The starting design is a 63-residue minibinder that rests mainly through its third helix on very short patch repair endonuclease from Bradyrhizobium.

The target sequence: MAQVRSKNTTPEMAVRKAAHALGLRFRLHRKDLPGTPDLVFSSRRIALFVHGCFWHRHDCRRASMPASNVEYWTAKFDRNIRRDARAAVDLREVGWRCVRIWECEANDPRKLVRILRRKVVARSPKTR

The starting binder sequence: MYKELSKEEAKSIVASVRKLERENGGMSLDDAVSIVAKRMNKGKLSPMDIKYSLYKVLYGDLD

The two are predicted to dock like this:
Amino acid sequence: MAQVRSKNTTPEMAVRKAAHALGLRFRLHRKDLPGTPDLVFSSRRIALFVHGCFWHRHDCRRASMPASNVEYWTAKFDRNIRRDARAAVDLREVGWRCVRIWECEANDPRKLVRILRRKVVARSPKTR
Amino acid sequence: MYKELSKEEAKSIVASVRKLERENGGMSLDDAVSIVAKRMNKGKLSPMDIKYSLYKVLYGDLD
Repeated sequence: MAQVRSKNTTPEMAVRKAAHALGLRFRLHRKDLPGTPDLVFSSRRIALFVHGCFWHRHDCRRASMPASNVEYWTAKFDRNIRRDARAAVDLREVGWRCVRIWECEANDPRKLVRILRRKVVARSPKTR
Repeated sequence: MYKELSKEEAKSIVASVRKLERENGGMSLDDAVSIVAKRMNKGKLSPMDIKYSLYKVLYGDLD
């Protein structure tokens, strides 16, 4: 039973659709990679993460600090950043490049396509 | 809010953290970050400022 609203497409779904429209080949949620990337472009060795702005602390209006329990939320956010940084270090150690798309970027189709072209399409496996 | 650094500063800090990890086999990321923070923190950078820079560089935010 599908739980899909016509206007509330997840940021991850938007990125999948845009990557497909650009002709990119990818796999989803490979368990064998650190951090379980949302999209994996194996031929390019790119691991792509779609990050919610609030939890992953994008510097944008979607990531304002909660008005109460600031110490609690700060500890939560710090833990997320540490975990994400470790995943990226681990991926680079095994030869993968990390790319991030913020949810606010995924909500803008023109911006999303520009970002994918720059961060994924333009980066071949042999580019250094 | 974490301190925002220039692209060059962030990359230099990230390089220092990773050099420590390589040279001191098995050193944790947190330990390497703490060492870099002490070396560079003339009252300017916290360990979390350094982790945030690492986070931005490694995920390609500054590319």

Binder Met48, Leu54, Tyr55 and Leu58 lie along the target helix bearing Asp78 to Arg92. Binder Tyr59 reaches the neighboring strands, and the acidic tail meets target Arg100 and Arg123. All structures and changes in binding here are computed, not measured. Each design is made from the current lead, initially this starting sequence.

Binder Asp61, in the tail, forms a salt bridge with target Arg100. Can I order D61N without worrying about losing binding?

No, predicted binding drops sharply, and the lead stays. The design cannot be placed reliably on the target. Asparagine is similar in size but neutral, which suggests that the negative charge matters.

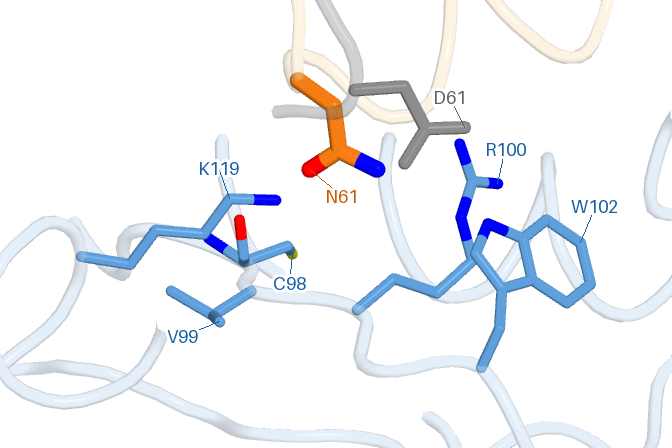
D61N, with the old side chain gray, the new one orange, and target Cys98, Val99, Arg100, Trp102 and Lys119 blue. Each close-up shows one of several predicted models, with close polar atoms joined by dashes; a bond that most other predictions lack is treated as absent in the text.

Binder Asp30, in the second helix, rests against target Arg82. Is the D30G design a stronger binder than the current lead?

No, it is predicted to be far weaker and is set aside. No trustworthy bound arrangement emerges, so contacts cannot explain the loss. Glycine's flexibility may unsettle the helix.

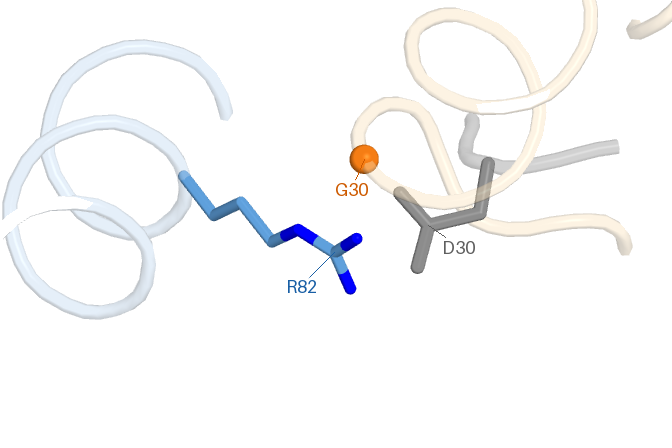
D30G beside target Arg82.

Binder Tyr52, in the third helix, hydrogen-bonds to the backbone of target Arg57. Would Y52F disrupt binding?

Yes, modelled binding is severely disrupted, so tyrosine stays. The binder's position becomes uncertain. Phenylalanine lacks only the hydroxyl, implying that this group matters in the starting design, though not necessarily through that particular bond.

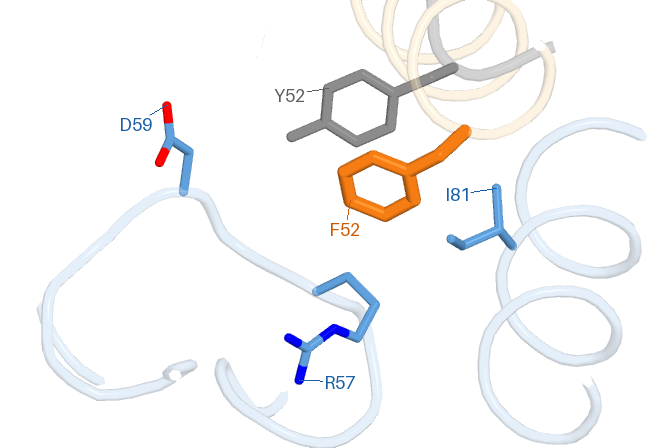
Y52F with target Arg57, Asp59 and Ile81.

Binder Lys51, in the third helix, holds its positive charge near target Arg82. What is the verdict on K51Y: tighter, looser or the same?

Much tighter, by prediction, and this design becomes the current lead. Tyr51 lies against target Arg82, which binder Met48 now touches too. Exchanging charge repulsion for a ring that can pack against arginine probably explains the gain. It comes despite lost contacts between binder Glu21 and target Arg86, binder Leu29 and target Ala85, and binder Tyr52 and target Arg57.

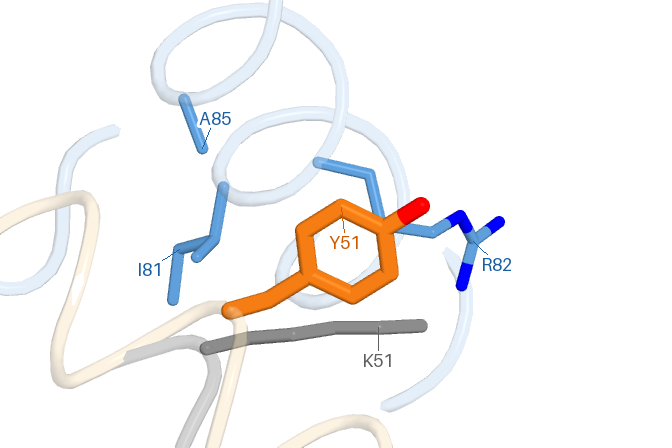
K51Y with target Ile81, Arg82 and Ala85.

Binder Leu29, in the second helix, now sits against target Arg86 and Val89. Which better describes L29E: a stronger binder than the current lead, or a weaker one?

A far weaker one in the prediction, so leucine remains. Glutamate still touches Arg86 but forms no salt bridge and loses Val89. A charged group seems a poor substitute beside that nonpolar side chain.

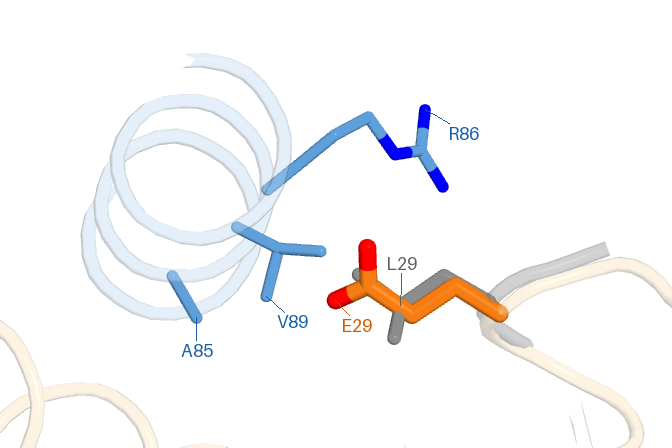
L29E with target Ala85, Arg86 and Val89.

Binder Tyr59, ending the third helix, nestles among target Phe49, His51, Asp84, Ala88, Cys98 and Arg100 and hydrogen-bonds to the Asp84 backbone. What is the binding outcome of Y59R?

A large predicted reduction, leaving the lead unchanged. Arginine keeps the hydrogen bond but gives up packing against His51, Asp84 and Ala88. It probably fills this pocket less well than a ring, while bringing positive charge toward Arg100.

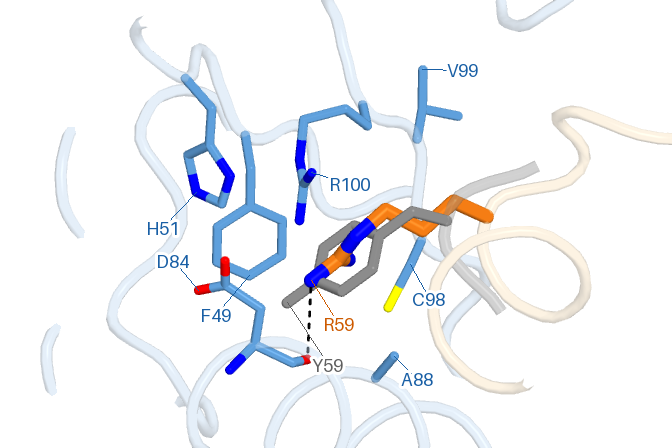
Y59R among target Phe49, His51, Asp84, Ala88, Cys98 and Arg100.

Binder Tyr55, in the third helix, touches target Ile81, Asp84 and Arg100 and hydrogen-bonds to the His56 backbone. Can I order Y55F without risking binding?

Yes, binding is expected to hold about steady, though the lead keeps tyrosine. Phenylalanine preserves the packing, leans on His56 instead of bonding to it, and hydrogen-bonds to Arg100 through its backbone. The ring appears to matter more than the hydroxyl.

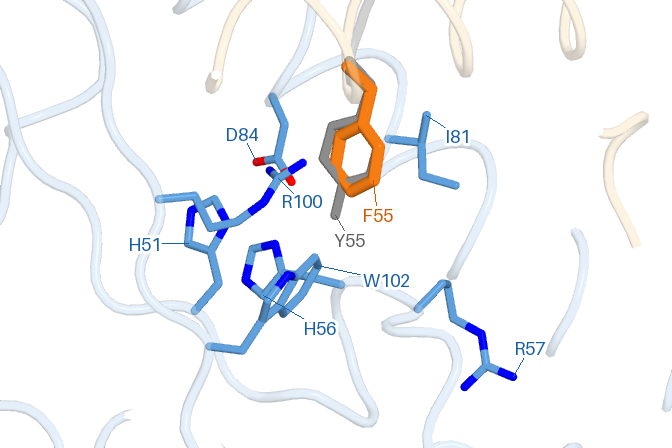
Y55F among target His56, Ile81, Asp84 and Arg100.

Binder Leu29 meets target Arg86 and Val89 with a branched side chain. Is the L29F design a stronger binder than the current lead?

No, it is computed to be weaker and is dropped. Phenylalanine keeps both neighbors. The backbones of binder Tyr55 and Gly60 gain hydrogen bonds to target Arg100 and Lys119, respectively, but binder Leu58 leaves target Arg92. The bulkier ring may shift how the binder sits.

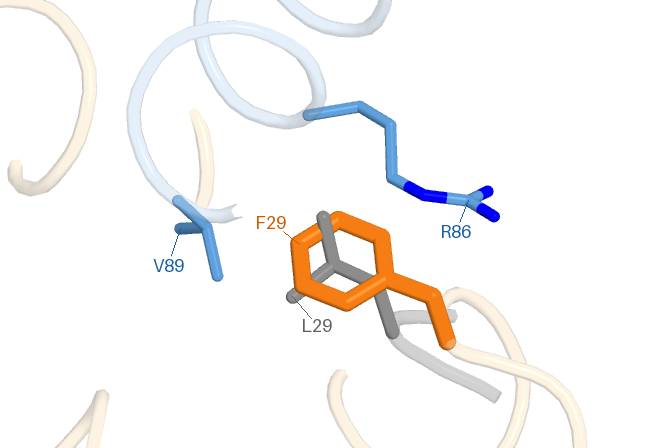
L29F beside target Arg86 and Val89.

Binder Gly60, just past the third helix, only grazes target Cys98. Would G60Y disrupt binding?

Yes, predicted binding weakens, and glycine stays. Tyrosine merely brushes target Arg100, adding little interface for its size. Glycine may permit a backbone turn here that other residues adopt less easily.

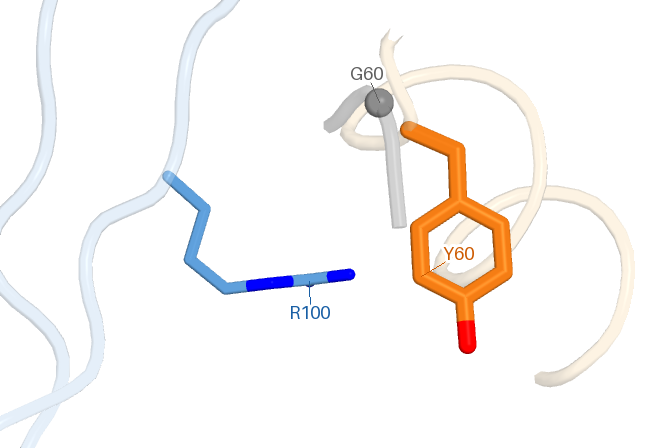
G60Y beside target Arg100.

Binder Asp61 still pairs with target Arg100 in the current lead. Does D61Q make binding tighter, looser or the same?

Looser, as modelled, so aspartate is kept. Glutamine touches and hydrogen-bonds to Arg100, while binder Tyr55 loses its bond to target His56. As with asparagine, a neutral amide seems unable to replace the charge pair.

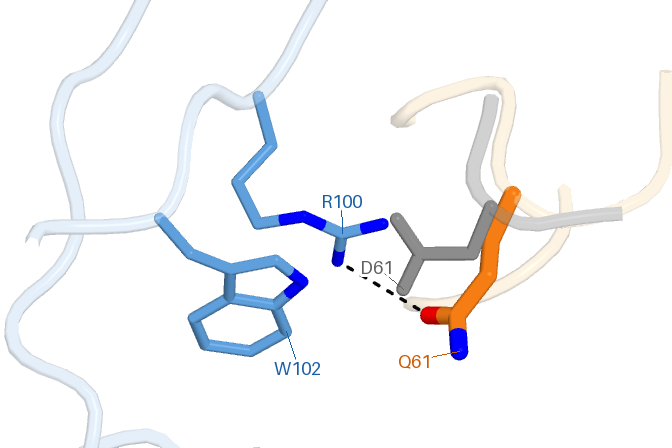
D61Q with target Arg100 and Trp102.

Asp63, at the binder's C-terminus, forms a salt bridge with target Arg123. Is D63P better described as a stronger binder than the current lead, or a weaker one?

A weaker one by prediction, and it is not kept. Proline makes no lasting contact. Binder Leu29 also slips from target Val89, and binder Tyr55 loses its bond to target His56. Removing the acidic side chain likely frees an anchor for the tail.

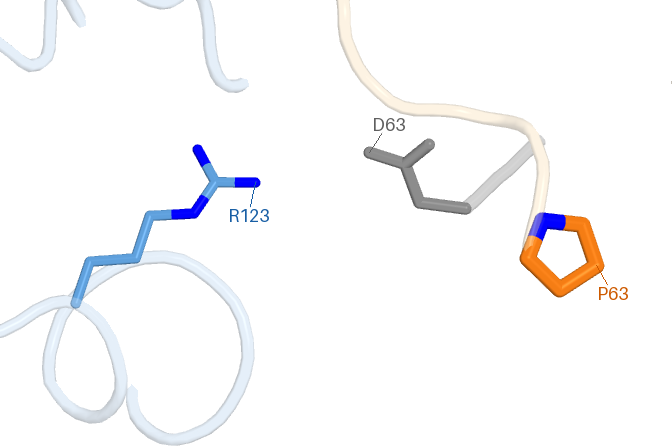
D63P beside target Arg123.

Binder Tyr2, in the N-terminal loop, hydrogen-bonds to target Asp78 and leans on Ile81. What is the binding outcome of Y2K?

A computed reduction, so the lead stands. Lysine hardly reaches Asp78 despite their opposite charges. Binder Tyr52 picks up contact with target Ile81, while binder Tyr55 loses its bond to target His56. Tyrosine's combination of ring and hydroxyl apparently suits this partly nonpolar patch better.

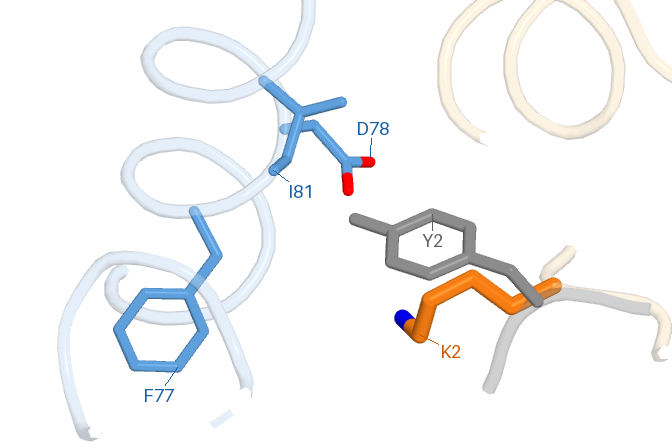
Y2K with target Phe77, Asp78 and Ile81.

Binder Gly60 begins the tail, in faint contact with target Cys98. Can I order G60E without worrying about losing binding?

No, binding is expected to drop, and the lead is unchanged. Glutamate lies against target Arg100 and forms salt bridges with it and Lys119. Binder Asp61 trades target Arg100 for Arg97 and Arg123, binder Asp63 gains target Arg92, and binder Tyr55 comes off Arg100. The new charge pairs may not repay the cost of losing glycine and rearranging the tail.

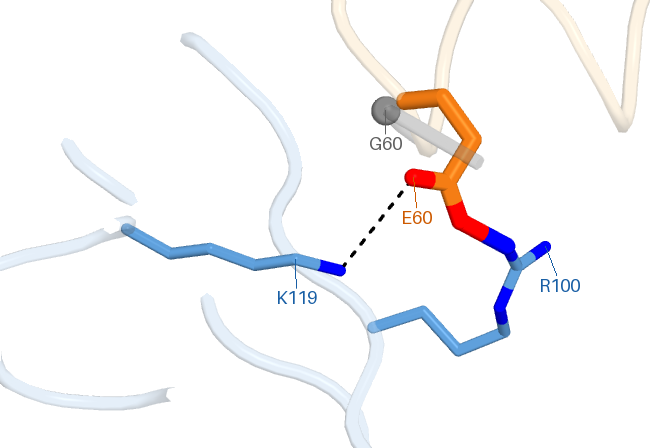
G60E with target Arg100 and Lys119.

Binder Asp30 only skims target Arg86 in the current lead. Is the D30V design a stronger binder?

No, it is predicted to be roughly equivalent and is not adopted. Valine finds no consistent partner, and binder Leu29 and Leu58 lose touch with target Val89 and Arg92, respectively. Aspartate seems dispensable in this lead, hinting that the D30G loss reflects glycine itself or the different background.

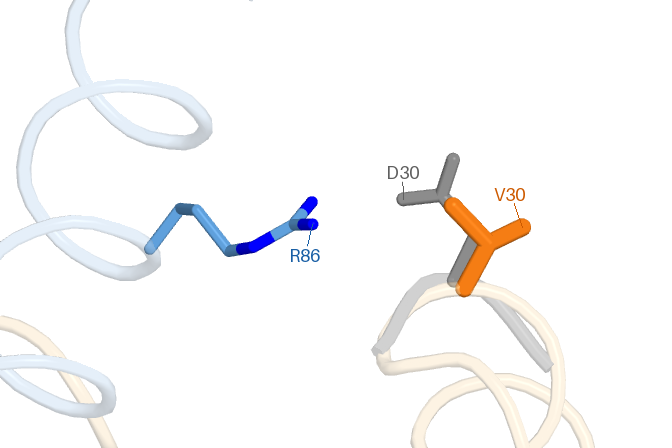
D30V beside target Arg86.

Binder Arg18, in the first helix, forms a salt bridge with target Glu93 but also lies against like-charged Arg92. Would R18Q disrupt binding?

No, modelled binding looks undisturbed, and the lead keeps arginine. Glutamine has only a glancing contact with Arg92. Attraction and repulsion disappear together and may roughly cancel.

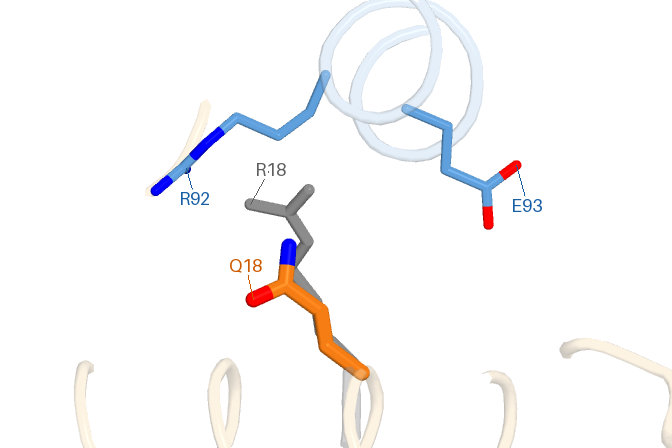
R18Q with target Arg92 and Glu93.

Binder Glu21, in the first helix, now just brushes target Val89. What is the verdict on E21L: tighter, looser or the same?

Tighter in the prediction, so E21L joins K51Y in the current lead. Leucine itself still only grazes Val89, but binder Leu54 now packs against that valine, and binder Tyr51 hydrogen-bonds to target Arg86. The benefit may be indirect, with a nonpolar neighbor helping these side chains settle.

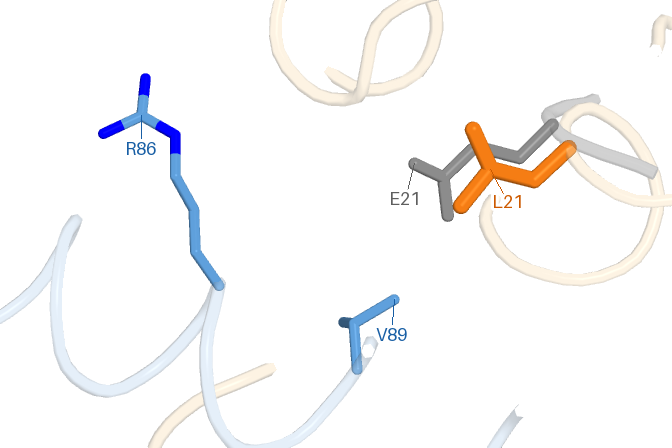
E21L with target Arg86 and Val89.

Binder Met48, in the third helix, lies across target Asp78, Ile81 and Arg82. Which better describes M48Q: a stronger binder than the current lead, or a weaker one?

Neither; it is predicted to bind about equally, and methionine stays. Glutamine touches Asp78 and hydrogen-bonds to its backbone and to Arg82. Binder Met1 and Tyr52 gain contact with target Thr74 and Ile81, respectively. These additions plausibly offset the lost packing.

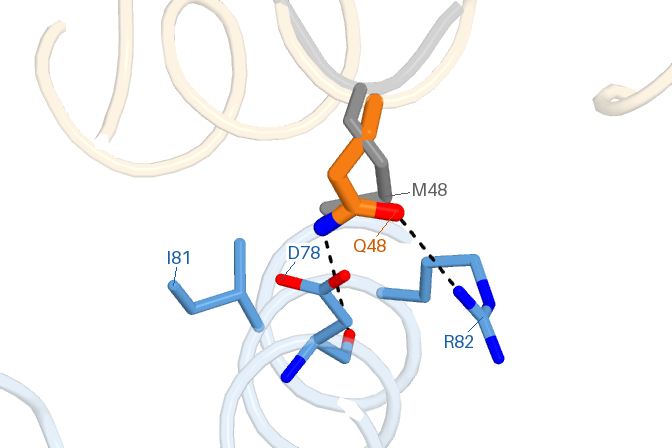
M48Q with target Asp78, Ile81 and Arg82.

Binder Asp30 forms a salt bridge with target Arg86 in the current lead. What is the binding outcome of D30P?

No meaningful shift is predicted, and the lead stands. Proline has no stable target contact. Binder Tyr51 loses its bond to target Arg86 and binder Tyr2 its packing against target Asp78, while binder Met1 and Tyr55 settle against target Thr74 and His56. The salt bridge seems to add little, and this site may tolerate rigidity better than flexibility.

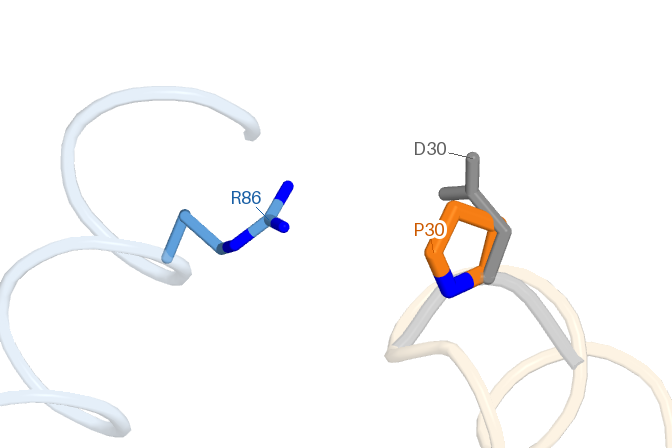
D30P beside target Arg86.

The best design overall is E21L+K51Y, predicted to bind far better than the start, with a confidently modelled interface.

Its sequence: MYKELSKEEAKSIVASVRKLLRENGGMSLDDAVSIVAKRMNKGKLSPMDIYYSLYKVLYGDLD

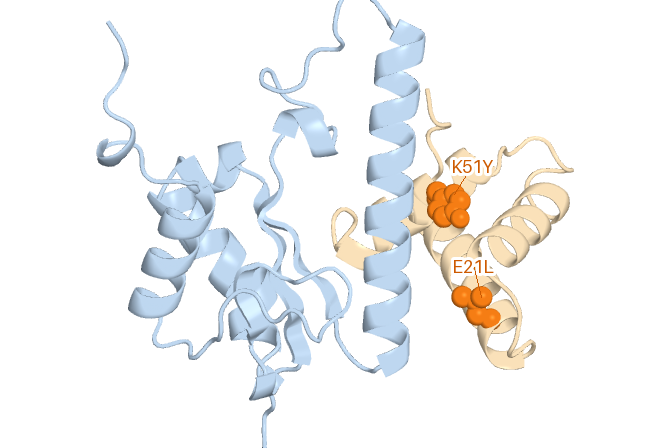
The final complex, with the target pale blue, the binder pale orange, and the E21L+K51Y side chains as orange spheres.

The predictions favor a binder that covers the target's helix and adjacent strands with aromatic and aliphatic side chains. On the binder, that means tyrosine at 59 for the pocket, at 51 against target Arg82, and at 2 beside target Asp78 and Ile81. Position 55 accepts tyrosine or phenylalanine, whereas 52 prefers tyrosine, at least in the starting design. Leucine suits 21 and 29, alongside the packing from binder Leu54 and Leu58. The tail does best with glycine at 60 and aspartates at 61 and 63, facing target Arg100 and Arg123.

Binder positions 18 and 48 tolerate glutamine, and 30 tolerates valine or proline. The predictions disfavor positive charge at 2, 51 or 59, glutamate or phenylalanine at 29, glycine at 30 in the starting design, larger side chains at 60, and neutralizing either tail aspartate.